Client: The target is a LuxR family two-component transcriptional regulator from Hydrotalea, possibly just one domain of it.

Target sequence: MESEIIRIALVDDHALFRSGIAALLKEFDDLMIVFEASNGKELQLLLPQHLPIDVVLMDIKMPGLNGFDTTEWISTHYPKTAVLALSMFDESIDIIKMLKAGAGGYLLKESSPEELYAAITAIHQNGFYSNELVSDQLIKSLKSGKHIEDWYEQYGLNQKELEFLRLCATELTYRQIAETMGVAERTVENYRQSLSEKLGIKNRVGLALFAIKNKLVSLGNETL

Starting minibinder: SDDDDEENDKLLQKIADLIEILIRLVREAGSDREAKGHVHQLEFYLRIIKRMKEEGMTAESIENFLELVLALVERIIRFFRSRQ

Predicted complex (target, then binder):
Amino acid sequence: MESEIIRIALVDDHALFRSGIAALLKEFDDLMIVFEASNGKELQLLLPQHLPIDVVLMDIKMPGLNGFDTTEWISTHYPKTAVLALSMFDESIDIIKMLKAGAGGYLLKESSPEELYAAITAIHQNGFYSNELVSDQLIKSLKSGKHIEDWYEQYGLNQKELEFLRLCATELTYRQIAETMGVAERTVENYRQSLSEKLGIKNRVGLALFAIKNKLVSLGNETL
Amino acid sequence: SDDDDEENDKLLQKIADLIEILIRLVREAGSDREAKGHVHQLEFYLRIIKRMKEEGMTAESIENFLELVLALVERIIRFFRSRQ
């Protein structure tokens, strides 16, 4: 039986953790760390330059472009590259969001070297890895009745942008929206421009329809 | 109510039936890592459905699970398109 080298990228903003994982992975002859990145933007620059990459070890809670968004970018543009998501035990993680983003598996950062190796090899061989922790957390998330799918977090919308988007579906002028939000009209224009960049929607009618489609506002008498 | 539970079980079964069809279609399309990944994830969702039936779920919980399945369906559709 031939063994092959599994080519890995490691993405984590914490240099000590990256060094520790790299040291653990060196104990396995069939694993190679091709590059390390400290954030999702750096990953986006490096990944195309170092293909093929079989598995990306991805820290969920990176500052800036978060691990959820980075995972979705990989799954969309590089479907042959699998993502193994990592998080700390004491961090809440949205298992549903990670699975929707296309992650191939999930582990705690505190996992043993043997568990990490097993997950990497399973994802490389089979494209998907699950364990009892993932199953239990998914069931718990589904049973809680707490809705975890917040689509606006996927687009990187902050609370002010979300408030502005809701108000776009009203009869208020932009000046009246600014008054309602307690901000300057220039600030409202910045929100509009930010939403245009994040959602790809350039006009208010489109923003209002987007808000309605995604259930930010009811379809009361305004749509009929 | 007992009527709601019966309707929820029927919905979960319809999702399971869809998943079984998708497994067959993906296996027919290939056996490489990407195809295997889709099959393994679909099989994982079948196991989740069994647990959902045993533990009882609200319609909202089932709808949230369906959205998760549909996200995988979208990736599977891209997989089929890439092989044409």

Consultant: Every structure and binding outcome here is computed, and none is measured.

Client: Does the first step, R33I/Y45K/S61D/R75H, enhance predicted affinity over the starting parent?

Consultant: No, it is diminished. In binder helix 2, isoleucine cannot reproduce R33's salt bridge to target D54 or hydrogen bonds to K80 and H124. In helix 3, D61 drops a hydrogen bond to target L142's backbone, and H75 drops one to L99's. These polar losses probably add up.

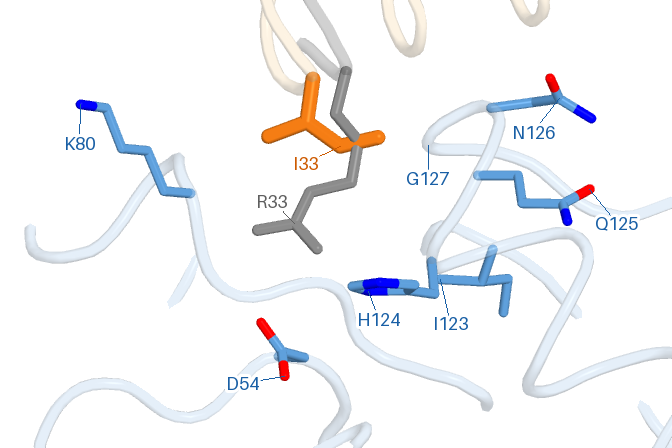
R33I beside target D54, K80 and H124, with the old side chain gray, the new orange and target residues blue. Only one of the repeated predictions is pictured each time, with dashes for its possible hydrogen bonds; the discussion ignores those that don't recur across predictions.

Client: What is the predicted consequence of I48F/R51F/M57P?

Consultant: Decline, and a steep one: no reliable complex emerges. In the parent, all these positions touch target I139, and R51 pairs with D136. Phenylalanines may crowd that surface while removing the charge, and proline may distort the binder's loop.

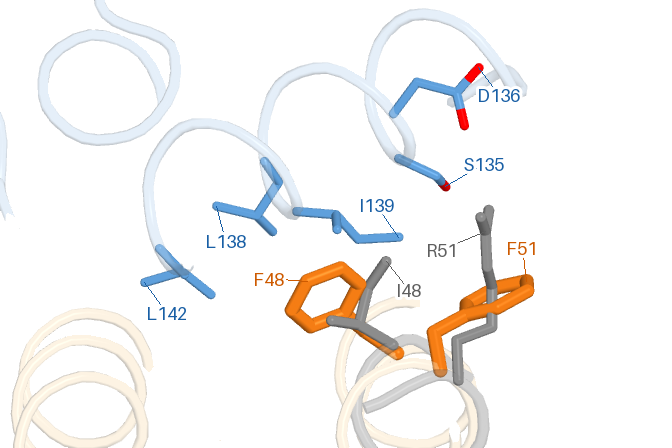
I48F and R51F near target S135, D136 and I139.

Client: Does Q41I/L68V/R75T bring stronger predicted binding?

Consultant: No, it weakens greatly. I41 still meets target F128, but the shorter V68 trades target L99, K100 and L138 for I96, and T75 loses hold altogether. Helix 3 seems to need more reach.

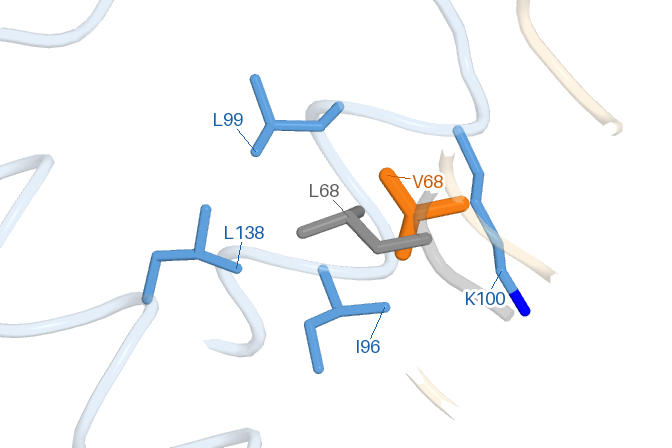
L68V among target I96, L99, K100 and L138.

Client: Does G37A/I48V/E67F cost us any predicted binding?

Consultant: Yes, binding is lost. A37 keeps the backbone hydrogen bond to target N126, but V48 retains only L138, leaving S135 and I139. F67 exchanges a salt bridge with target K100 for contact with I148. Gains elsewhere apparently fail to compensate.

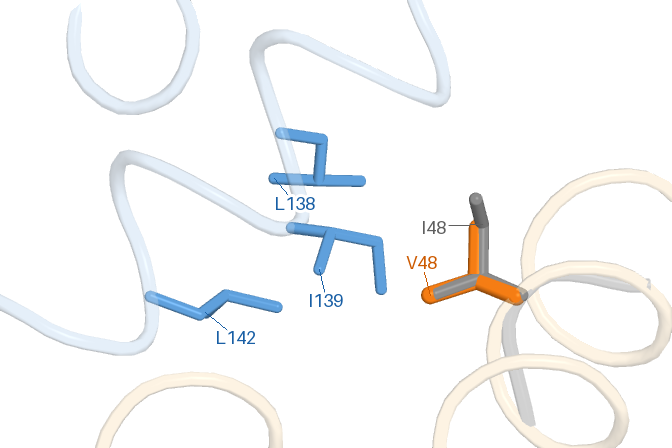
I48V near target L138 and I139, with the old binder overlaid on the new pose.

Client: What's the predicted effect of K36L/F44S/Y45W?

Consultant: Strongly negative, with no trustworthy placement. The parent's F44 lies against target F128, S130, S135 and L138, and a small polar serine would leave that patch uncovered. Still, the bulky W45 or losing K36's contact with target N126 could contribute.

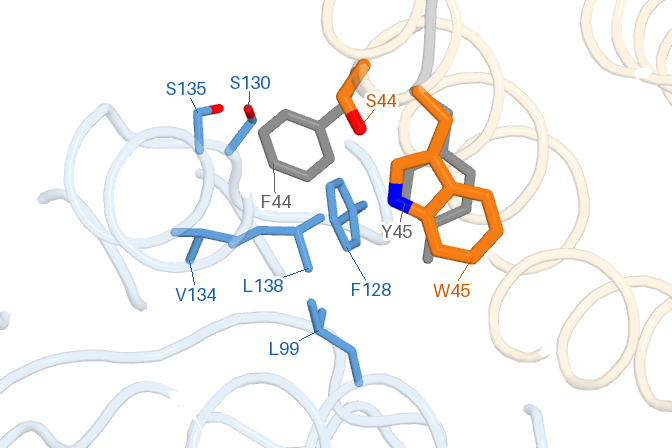
F44S and Y45W near target L99, F128 and L138.

Client: Is K36L/Q41N/I48E/A71W a predicted improvement or regression?

Consultant: A major regression, and the docking becomes uncertain. E48 would put a charge against hydrophobic target L138 and I139, while tryptophan may not fit where A71 meets target K100.

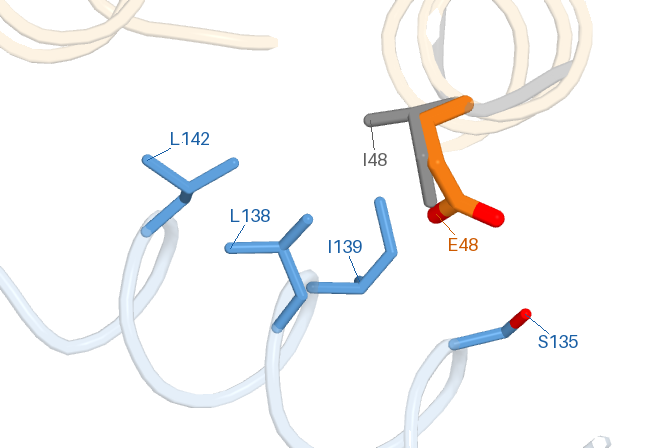
I48E near target L138 and I139, with the variant overlaid on the parent's pose.

Client: Does R47F/R51K/A71R/R75E enhance predicted affinity?

Consultant: No, it falls. F47 gains contact with target S135, and R71 hydrogen-bonds to K100's backbone. But K51, though still positive, misses target D136, and E75 cannot donate arginine's hydrogen bonds to the backbone of L99 and K100. The parent's arginines look hard to replace.

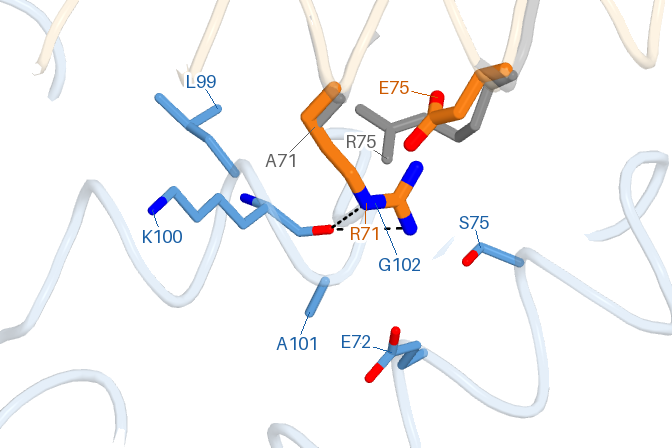
R75E and A71R near target L99, K100 and G102.

Client: How would you sum up the prediction for R33E/E55F/E60A?

Consultant: Decline. Reversing the charge at 33 removes the bridge to target D54, and the glutamate only grazes H124 through G127. F55 rests on target I139 and K143 in place of a salt bridge. The binder also shifts, which further blurs the cause.

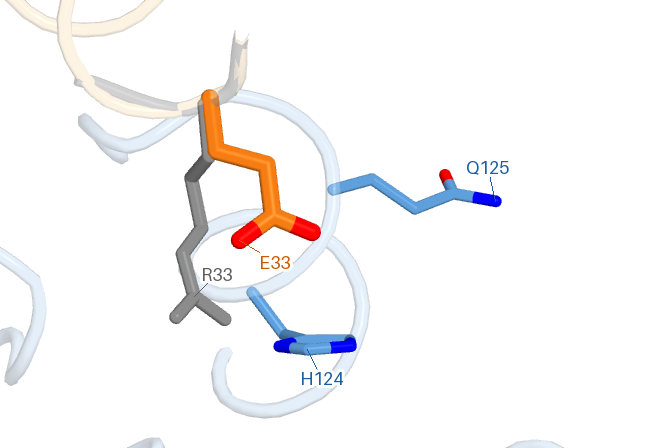
R33E near target H124 and Q125, with the old binder overlaid on the new pose.

Client: Is binding predicted to strengthen with F65R/E67V/L68Y?

Consultant: No, it is far weaker, without a dependable binding mode. Helix 3 gives up F65's hydrophobic contact with target L142 and E67's charge pairing with K100. Tyrosine may also be too large for L68's place against target L99 and L138.

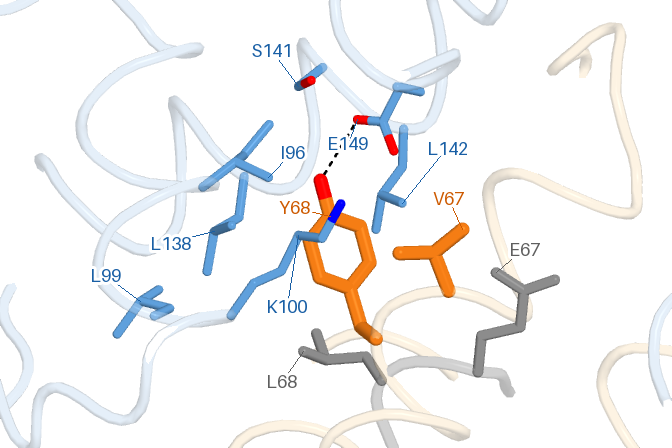
L68Y and E67V near target L99, K100 and L138.

Client: Is there a predicted cost to R33E/F44L/E67Q/R75I?

Consultant: Yes, a heavy one, and the model cannot settle on a complex. The swaps remove the binder's charged partners for target D54 and K100, plus R75's hydrogen bonds. With so much changed, I cannot tell whether leucine could replace F44's ring.

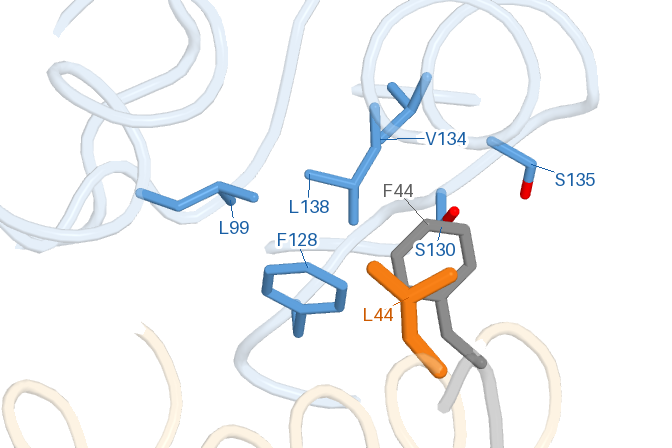
F44L near target F128, S135 and L138.

Client: What effect is expected from Q41P/R51Y/E63M?

Consultant: Sharply negative, with no convincing pose. Proline probably disrupts helix 2 where Q41 meets target F128, and tyrosine cannot supply R51's charge to target D136. E63 has no stable contact to lose.

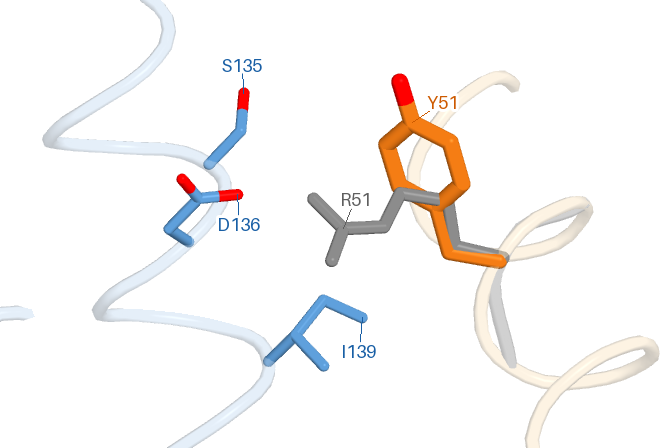
R51Y near target S135, D136 and I139, with the variant overlaid on the parent's pose.

Client: Is H40N/N64L/L68I/S82R modelled as an improvement or a regression?

Consultant: An improvement, so it becomes the parent. Where N64 only brushes the target, L64 lies against its I96 and L142. I68 keeps target L99 and exchanges K100 and L138 for I96. N40 leaves target F128 but hydrogen-bonds to N126's backbone, and R82 reaches P79. Better hydrophobic coverage plausibly helps, though no swap is isolated.

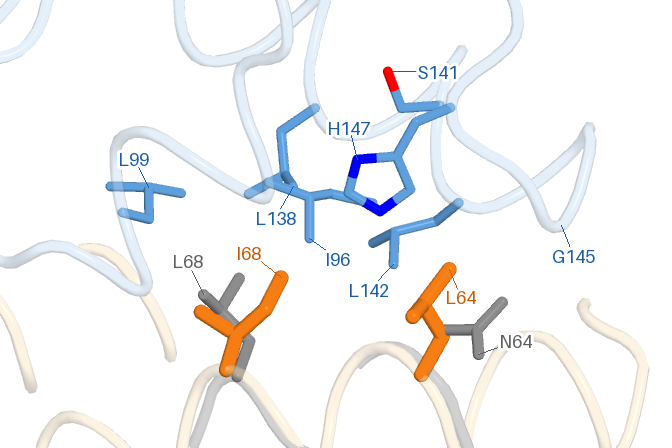
L68I and N64L near target I96, L99 and L142.

Client: Does F44Y/M52Q/I68G/R82I enhance predicted affinity over this parent?

Consultant: No, it is greatly diminished, and the placement is unreliable. Glycine strips away the side chain covering target I96 and L99, Q52 brings polarity to target L142, and Y44 adds a hydroxyl at a possibly snug site. Any could be responsible.

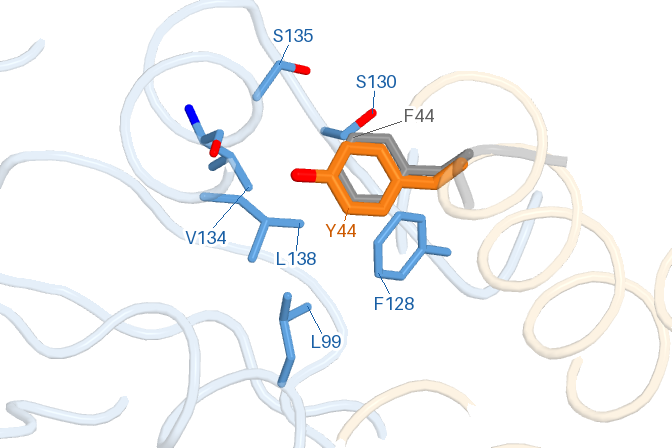
F44Y near target F128, V134 and L138, with the variant overlaid on the parent's pose.

Client: What change is predicted for D5R/L42A/M57L?

Consultant: None; it performs about the same, and the parent stays. Binder positions 5 and 42 make no lasting target contact. In the loop, L57 keeps target K143 and trades I139 for L142, suggesting either hydrophobic side chain serves.

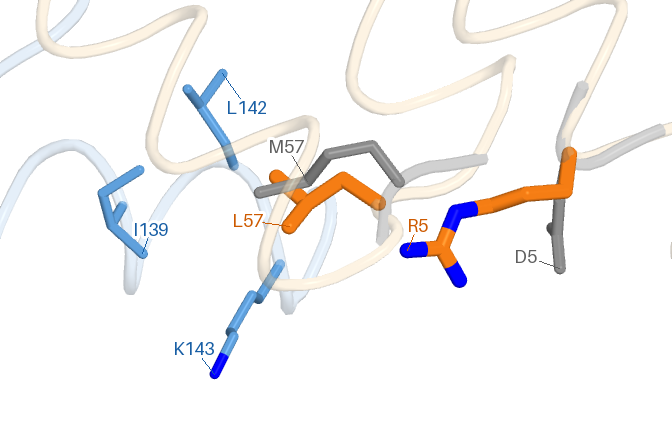
M57L and D5R, with target I139, L142 and K143.

Client: Does R33H/M52F/R78H give stronger modelled binding?

Consultant: No, it weakens. H33 hydrogen-bonds to the backbone of target I123 and H124 but no longer reaches D54 or K80. F52 adds target I139 to L142, and H78 loses a faint touch on T76. Arginine's length at 33 may matter more than the added packing.

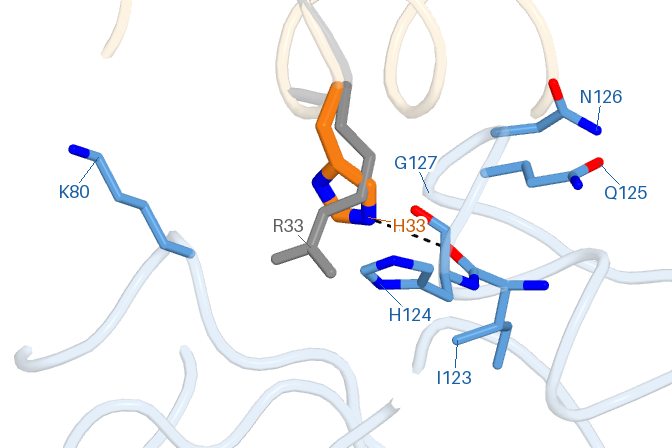
R33H near target K80, I123 and H124.

Client: Does L18R/E55I/S61A cost anything in predicted binding?

Consultant: No, it gains, and these swaps carry forward. I55 lies against target K143 instead of pairing with its charge, and A61 replaces a hydrogen bond to L142's backbone with packing. Binder R51 adds a hydrogen bond to target S135, while R18, in helix 1, makes no steady contact. Nonpolar packing may suit this edge, but the contacts don't fully explain the gain.

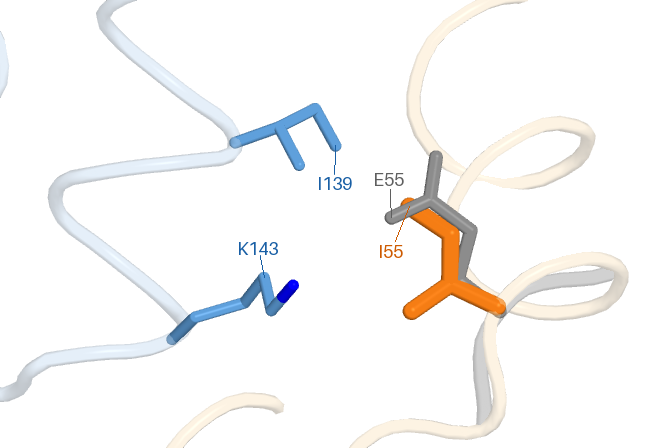
E55I beside target I139 and K143.

Client: What's the predicted effect of R33K/K36D/R51D/R78H?

Consultant: Negative. K33 keeps target H124 but bridges to E4, abandoning D54 and K80. D36 hardly meets target N126. D51 loses the bonds to target S135 and D136, and probably repels the latter.

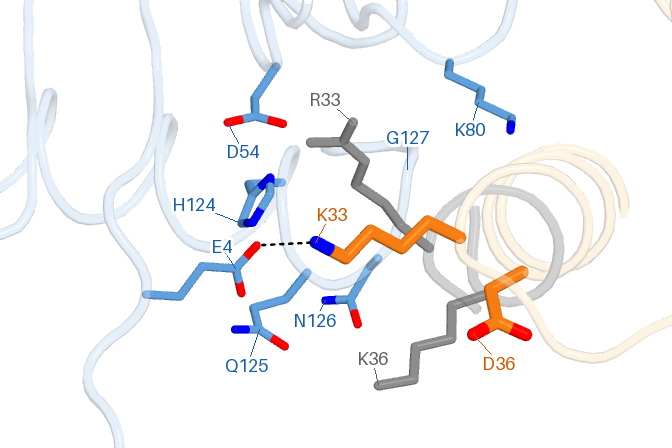
R33K and K36D near target E4, D54, H124 and N126.

Client: Is E34D/E67D/A71L/R75Y an expected improvement or regression?

Consultant: A large regression. The shorter D67 pairs with target K215 instead of K100, which L71 still touches. Y75 hydrogen-bonds to target A101's backbone rather than those of L99 and K100. Binder R33 also loses its bridge to target D54, and I68 leaves L99, so the new contacts seem poor substitutes.

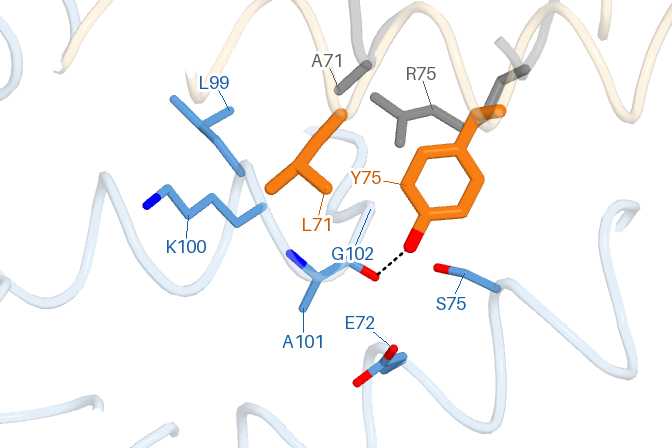
R75Y and A71L near target K100, A101 and G102.

Client: Which design comes out best?

Consultant: The one carrying H40N/N64L/L68I/S82R and L18R/E55I/S61A. It is predicted to bind far better than the start, with a confidently modelled interface.

Final sequence: SDDDDEENDKLLQKIADRIEILIRLVREAGSDREAKGHVNQLEFYLRIIKRMKEIGMTAEAIELFLEIVLALVERIIRFFRRRQ

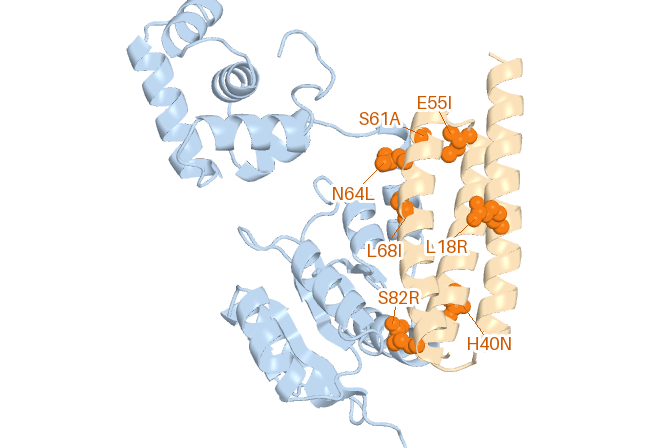
The whole final complex, target pale blue and binder pale orange, with side chains changed from the start as orange spheres.

Client: So what does this target want from a binder?

Consultant: The predictions favor a hydrophobic center on helices 2 and 3. Binder F44 and I48 cover the target patch around F128, L138 and I139; M52, A61, L64 and F65 gather around target L142; and L64 and I68 cover I96. Nonpolar residues at binder 55 and 57 suit target K143.

Around that center, they favor long, charged side chains: R33 for target D54, K80 and H124, R51 for S135 and D136, E67 for K100, and R75 for the backbone of L99 and K100. Binder G37 and N40 add hydrogen bonds to target N126's backbone.

Designs fare worse when they replace those arginines, even with lysine, put charge or much smaller side chains in the center, add bulk at 48, 68 or 71, or place proline at the interface. Since swaps always come in groups, each individual preference remains an inference.